# Fitting a helical minibinder to a DUF1161 protein

A phenylalanine is the only aromatic residue in a site otherwise made of aliphatic, polar and charged side chains. It belongs to our target, a DUF1161 domain-containing protein from Pseudomonadota.

Target sequence: MTSILMALLIGSAGPAFAQDQLRETALQMQAGQQFAEKLIQNALPIGKTGDFQLALKEGKNWECLVRIKNGAGYGTTVTADAESPERACVKAVLALNKEKAL

Starting 90-residue minibinder: SKERFKRFLELLKDVLKELLKFLDENDDADTIKVVKKAAKFLIGQFRRRSKDKKTRKKIDKIAKKFAKQKDSAESVKEIIHALLREVKAA

Modelled complex:
């Protein structure tokens, strides 16, 4: 009986809580994408272009993938993880520097 | 909103600390240039999101000092520390 009552209470709050988390995540993704686009434009050398992808992994672990475009394809690619998309992309851009791709 | 700005300030604090850590581990000229570019971008983001005139003026002073300073790990760290002080004050 106690386990059923605890499950019902969690279940009742679950859908509303899940929708709030999805909205928060979508806003964070949108803000992160805008930030990453401008960051990468400012960090790349003149004459080079790059692209990025953001993903939320398990929990609040964000992954930012940054890659340099080589004509129609892609060259150097790095990834980094952080608790926010912005931090993850800053780490990825710094990692590109260590790969001597900047 | 004020809540969104506070979350941005927490984010900015974390990113600025990451830049300091990176400079502690890597102080070659190419690393300094990349960190400087990232810091200049963050200065712009901080200024654009700040609605307080006094904060914006302090950010502008930091940006002017940064533009005139020699590109060294020490000078870039000094600017990042100045930014951290303004983040805490905002």
């Amino acid at each position: 009986m106690t386990s059923i009552l605890m499950a019902l209470l969690i279940g009742s709050a679950g859908p509303a809580f899940a929708q709030d988390q999805l909205r928060e995540t979508a806003l964070q993704m949108q803000a992160g994408q805008q930030f990453a686009e401008k960051l990468i434009q400012n960090a790349l050398p003149i004459g080079k272009t790059g692209d990025f992808q953001l993903a939320l992994k398990e929990g609040k672990n964000w992954e930012c993938l940054v890659r340099i475009k080589n004509g129609a394809g892609y060259g150097t690619t790095v990834t980094a993880d952080a608790e926010s998309p912005e931090r993850a992309c800053v780490k990825a851009v710094l990692a590109l520097n260590k790969e001597k791709a900047l | 909103s004020k809540e969104r700005f506070k979350r941005f300030l927490e984010l900015l604090k974390d990113v600025l600390k990451e830049l300091l850590k990176f400079l502690d581990e890597n102080d070659d000229a190419d690393t300094i240039k990349v960190v400087k570019k990232a810091a200049k971008f963050l200065i712009g983001q901080f200024r654009r999101r700040s609605k307080d005139k006094k904060t914006r003026k302090k950010i502008d002073k930091i940006a002017k000092k940064f533009a005139k300073q020699k590109d060294s790990a020490e000078s870039v760290k000094e600017i990042i520390h100045a930014l951290l002080r303004e983040v805490k004050a905002a």

Every structure and effect on binding described here is computed, not measured. Each candidate adds mutations to the reference, the best binder so far, and is compared with it. The first reference is the starting design, which cannot be placed reliably on the target, so its contacts are unknown.

## 1. R7→K

Q: Binder R7, in helix 1, has no established partner. What happens if lysine supplies its positive charge?

A: Predicted binding is about the same, and the reference stays. K7 forms a salt bridge with target E24, but either basic side chain could plausibly do that.

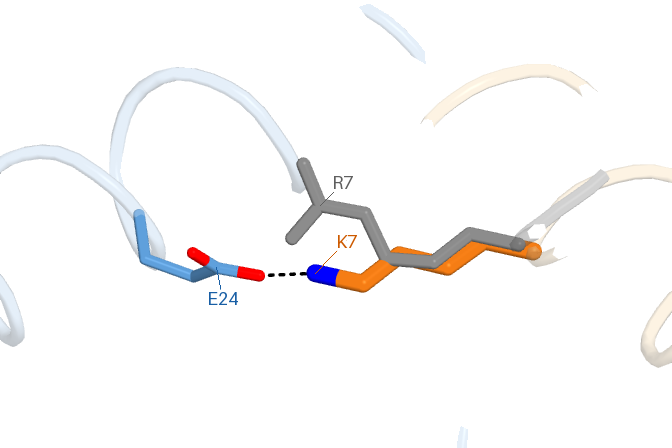
R7→K beside target E24, with the old side chain gray, the new one orange and target residues blue. Only one of the repeated predictions is pictured each time, with dashes for its possible hydrogen bonds; the text follows the consensus of the predictions, so the two can differ.

## 2. E18→D/F41→Y

Q: Neither binder E18 in helix 1 nor F41 in helix 2 has known contacts. What comes of shortening the acid and adding a hydroxyl to the ring?

A: The prediction hardly moves, and neither mutation is kept. Both are conservative, and the binder's placement remains uncertain.

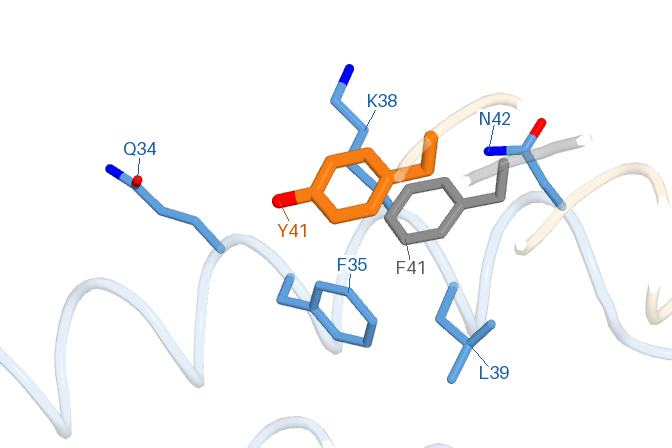
F41→Y with target Q34, F35, K38, L39 and N42.

## 3. D30→E

Q: Binder D30 lies in helix 2, its partners unknown. Does a longer acid make a difference?

A: No appreciable change is predicted, so D30 stays. E30 only grazes target N97, suggesting that extra reach alone offers little.

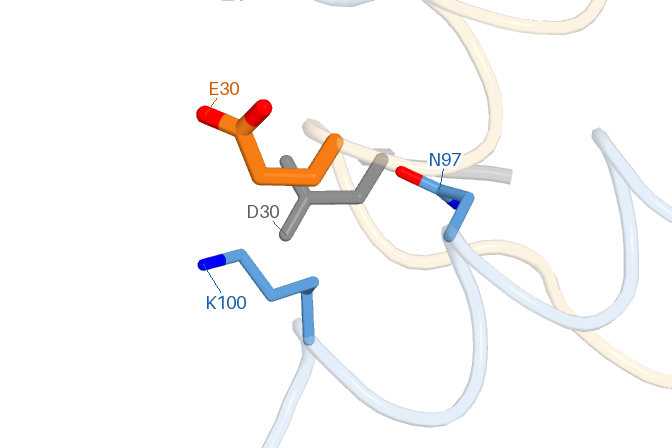
D30→E with target N97 and K100.

## 4. V15→E

Q: Binder V15 is a small hydrophobic residue in helix 1 with no assigned contacts. How does a charge fare here?

A: This is a predicted loss, and valine stays. No reliable complex emerges, though burying a carboxylate where a hydrophobic group sat could be costly.

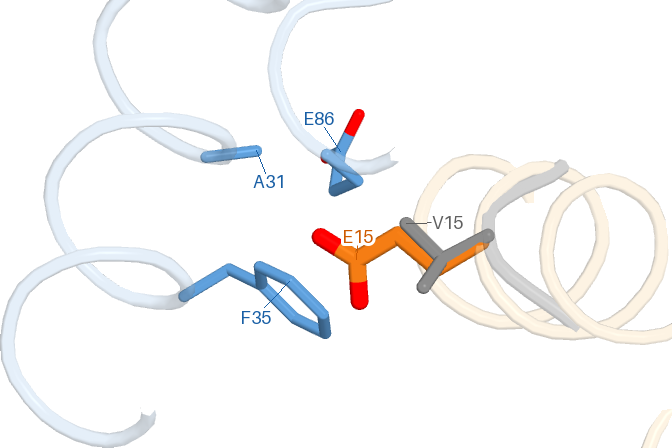
V15→E with target A31, F35 and E86, the old binder overlaid on the new pose.

## 5. L11→Q

Q: One turn earlier in helix 1 is binder L11, also without known partners. What does a polar side chain of similar size do?

A: The candidate is set aside with a predicted loss. Its docking is uncertain, but glutamine may remove useful hydrophobic surface.

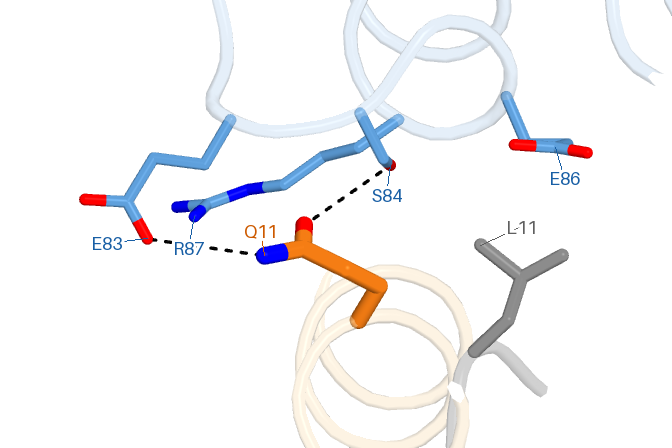
L11→Q with target E83, S84, E86 and R87.

## 6. F22→Y/L42→K

Q: Binder F22 in helix 1 gains a hydroxyl, while L42 in helix 2 becomes charged. Neither has established contacts. How does the pair do?

A: Together they bring a predicted loss and are dropped. Lysine is the more drastic substitution, but this unreliably placed candidate cannot separate the two effects.

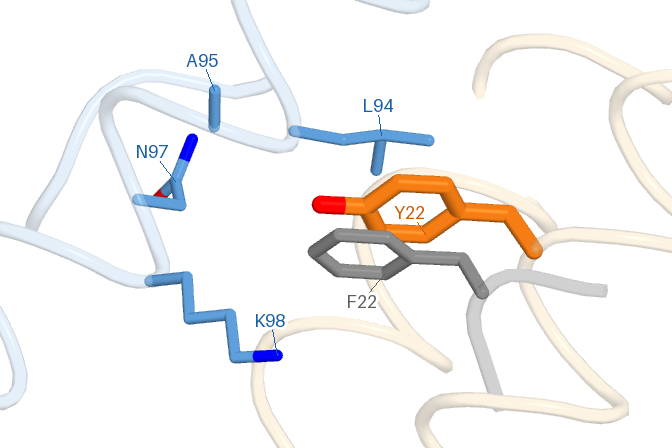
F22→Y with target L94, A95, N97 and K98.

## 7. F41→E

Q: What if binder F41, still without a known partner, trades its ring for an acid?

A: A loss is predicted, so F41 remains. There are no trustworthy contacts to inspect. Since candidate 2 tolerated tyrosine, the aromatic ring may be what matters.

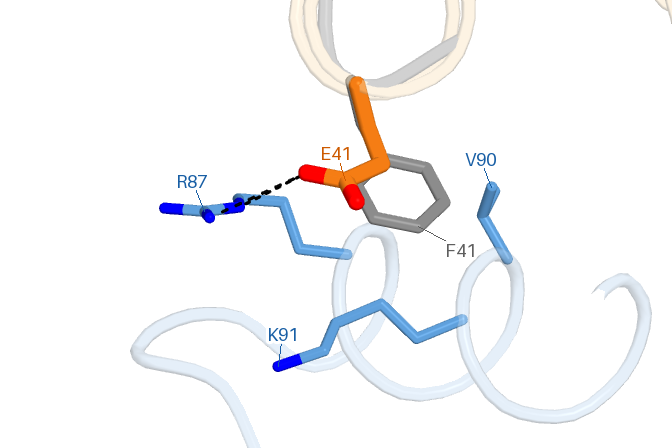
F41→E with target R87, V90 and K91, the old binder overlaid on the new pose.

## 8. L42→A

Q: Binder L42 likewise has no assigned contacts. What follows from trimming it to a methyl group?

A: A predicted loss follows, and leucine is retained. The complex is still unresolved. Both candidates lacking L42 fare poorly, so its hydrophobic bulk may support the interface or the binder's fold.

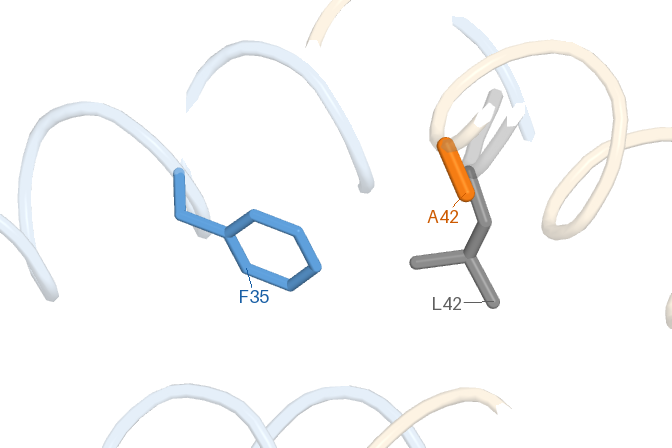
L42→A with target F35.

## 9. D14→E/F41→Y

Q: Binder D14 in helix 1 grows by one carbon, and F41 again becomes tyrosine. With neither residue's partners known, what would you expect?

A: The result is a predicted loss, and both mutations are discarded. Without a dependable placement, contacts cannot explain why this pair differs from candidate 2.

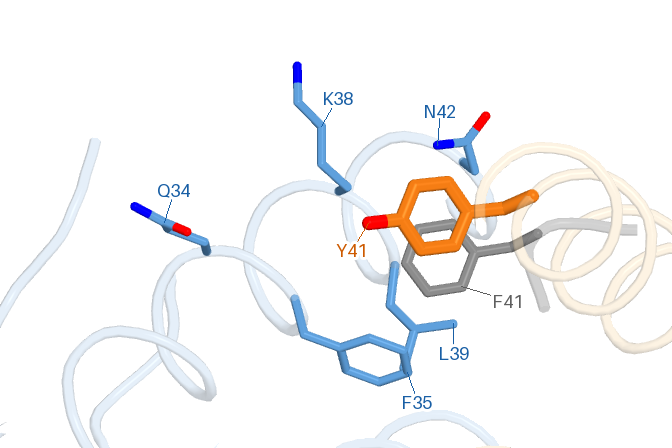
F41→Y with target Q34, F35, K38, L39 and N42.

## 10. R7→V/L11→F

Q: Binder R7 loses its charge and L11 becomes aromatic, neither having defined contacts in the reference. How does a more hydrophobic helix 1 perform?

A: It gives a predicted loss, leaving the reference in place. Its position on the target is unclear. Valine cannot form a salt bridge and phenylalanine may crowd its neighbours, so either could contribute.

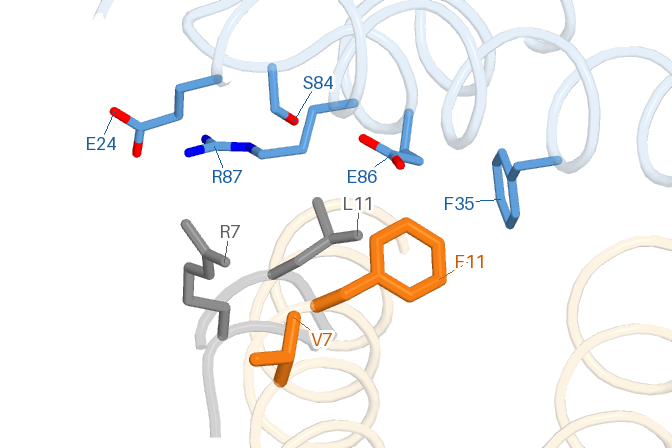
R7→V/L11→F with target E24, F35, S84, E86 and R87.

## 11. L11→F

Q: Binder L11's contacts remain unknown. What does phenylalanine do there on its own?

A: It too is a predicted loss and is not kept. No reliable complex forms in the model, but the glutamine and phenylalanine results together suggest that both leucine's hydrophobicity and its shape count.

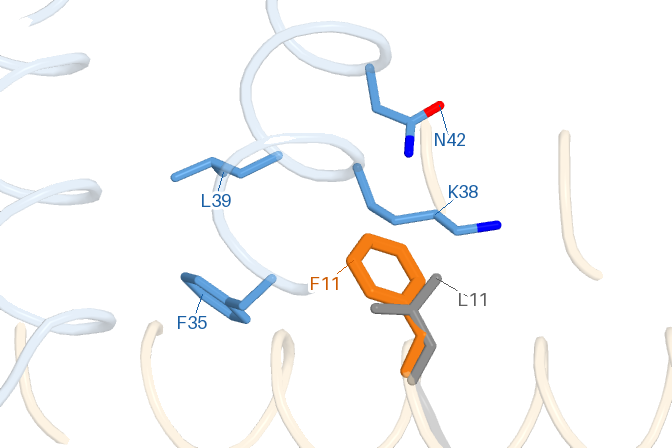
L11→F with target F35, K38, L39 and N42, the old binder overlaid on the new pose.

## 12. F22→H

Q: Binder F22 has no established contacts. What happens with a smaller ring that contains nitrogen?

A: The predicted gain is large, and this candidate becomes the reference. The binder now has a well-defined placement, with H22 resting against target L94 and K98 and hydrogen bonding to target N97. A ring with a polar group probably suits this mixed patch, since it covers hydrophobic surface while making a bond that phenylalanine cannot. Candidate 6 also had such a ring, though accompanied by L42→K.

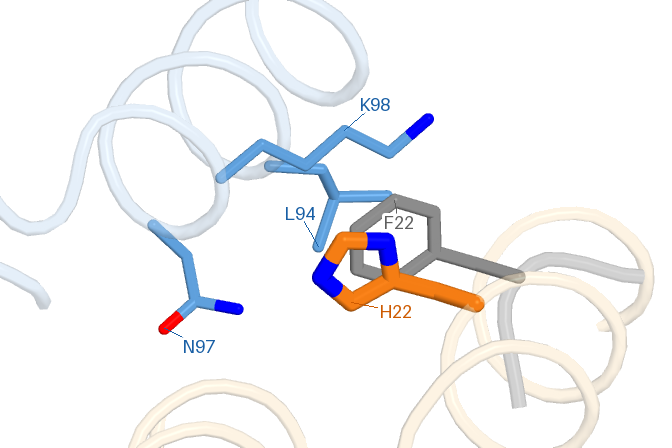
F22→H with target L94, N97 and K98.

## 13. R7→M/V34→A

Q: In the new reference, binder R7 forms a salt bridge with target E24, and binder V34 in helix 2 lies against target N97 and L102. What if one loses its charge and the other shrinks?

A: A large loss is predicted, and both residues stay as they were. The binder can no longer be placed reliably. Methionine cannot pair with an acid and alanine probably leaves a gap, but their shares of the loss are unknown.

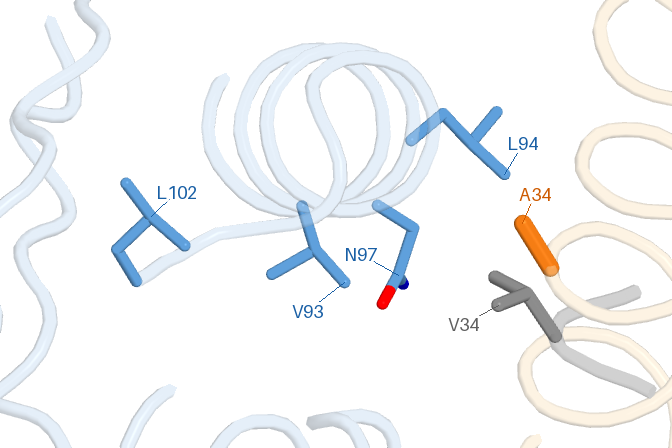
V34→A with target V93, L94, N97 and L102.

## 14. D30→Q

Q: Binder D30 makes only glancing contact with target N97. How does a longer, neutral amide compare?

A: It yields a predicted gain and joins H22 in the reference. Q30 hydrogen bonds to the backbone of target L102. Nearby, binder K37 gains backbone-mediated hydrogen bonds with target N42 while losing its packing against target A43. Glutamate offered the same length without benefit in the starting design, so the amide's neutrality or ability to donate a hydrogen bond likely matters.

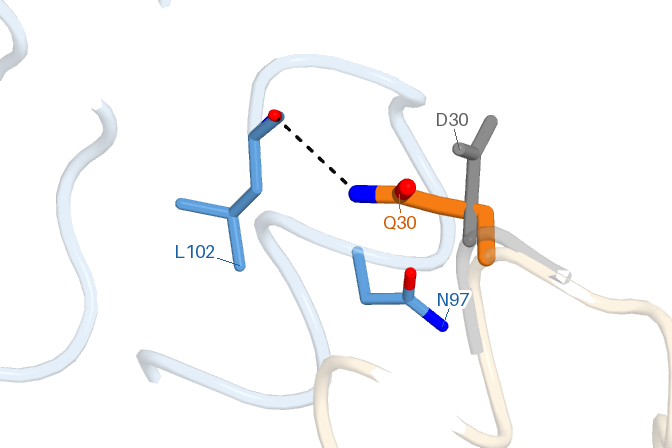
D30→Q with target N97 and L102.

## 15. H22→Y

Q: Binder H22 sits against target L94 and K98 and hydrogen bonds to target N97. What does a larger polar ring do?

A: Predicted binding holds level, so histidine stays. Y22 keeps those contacts and adds a hydrogen bond to the backbone of target L94, but binder E25 loses its salt bridge with target K98. These changes may cancel. Tyrosine's acceptability here points toward L42→K as the problem in candidate 6, although the backgrounds differ.

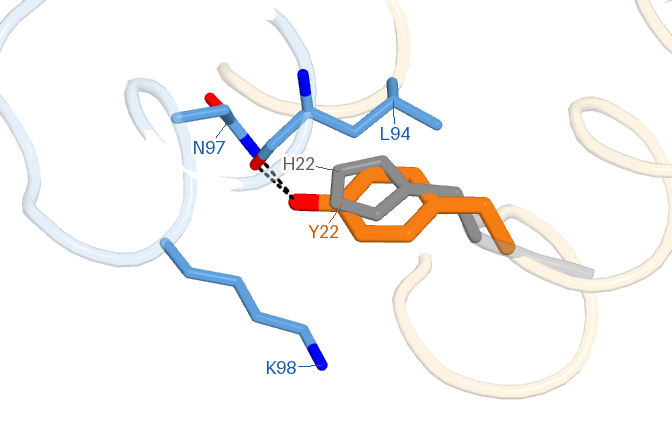
H22→Y with target L94, N97 and K98.

## 16. D14→E

Q: Binder D14 leans on target R87 and forms a salt bridge with it. What does one extra carbon change?

A: The prediction is essentially flat, and D14 is retained. E14 still touches R87 but loses the salt bridge. That bridge may be dispensable because binder E18 also pairs with R87 in the reference.

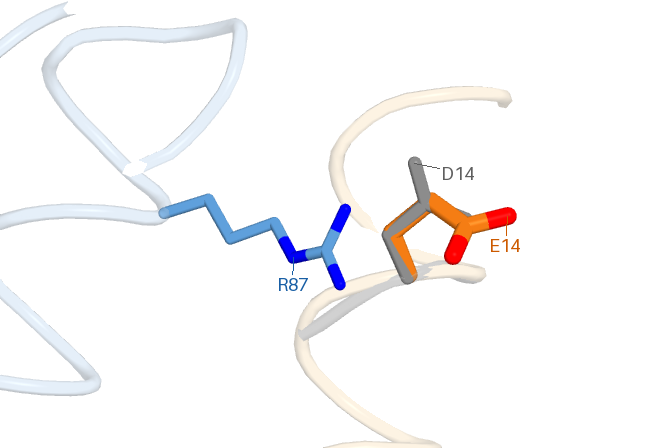
D14→E with target R87.

## 17. V15→I/E18→D

Q: Binder V15 nestles against target R87 and V90. Binder E18 forms a salt bridge with R87 and touches target K91. What happens when the first grows and the second shortens?

A: The pair delivers a predicted gain and becomes the reference. I15 keeps valine's contacts and also reaches target E86, while D18 keeps the salt bridge but leaves K91. Binder K37 regains its packing against target A43. Isoleucine may fill the space better without the charge that V15→E introduced, but neither mutation is tested alone, so the credit belongs to the pair.

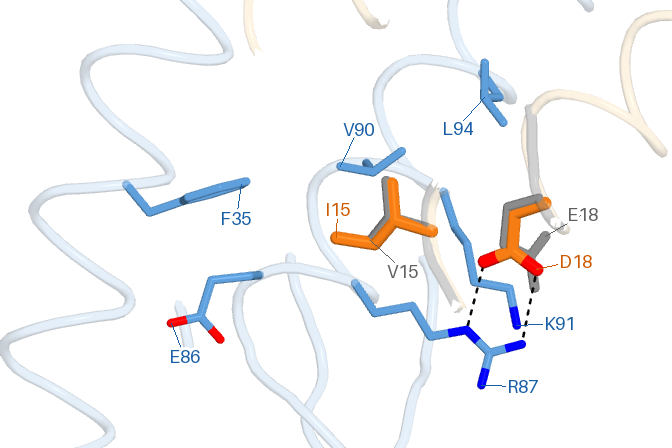
V15→I/E18→D with target F35, E86, R87, V90, K91 and L94.

## The resulting design

The best design overall is candidate 17, carrying V15→I/E18→D/F22→H/D30→Q. It shows a large predicted gain over the start, and its interface is modelled with confidence.

Final sequence: SKERFKRFLELLKDILKDLLKHLDENDDAQTIKVVKKAAKFLIGQFRRRSKDKKTRKKIDKIAKKFAKQKDSAESVKEIIHALLREVKAA

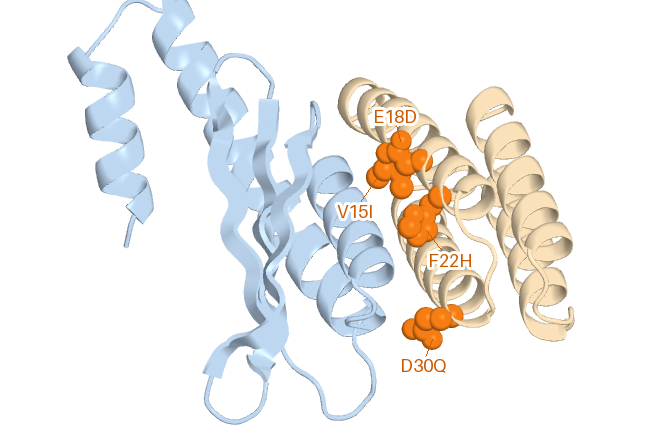
The whole final complex, with the target pale blue, the binder pale orange and side chains that differ from the start as orange spheres.

## What this target wants

The predictions favor a polar ring at binder position 22, histidine or tyrosine, that covers target L94 and K98 while hydrogen bonding to target N97. At binder position 30 they favor glutamine, whose amide reaches the backbone of target L102. Binder V34 lies against N97 and L102 as well.

Along helix 1, they favor aliphatic side chains, with binder L11 against target E86 and R87, and binder I15 against those residues and V90. In helix 2, binder F41 and L42 cover the target's lone interface aromatic, F35, and appear to need an aromatic ring and a bulky hydrophobic group, respectively.

Complementary charges border this packing. Binder R7 meets target E24, binder D14 and D18 meet target R87, and binder E25 and D28 meet target K98 and K100.

The predictions argue against acids at binder positions 15 and 41, glutamine or phenylalanine at 11, and alanine or probably lysine at 42. They also strongly disfavor removing the charge at 7 together with the bulk at 34.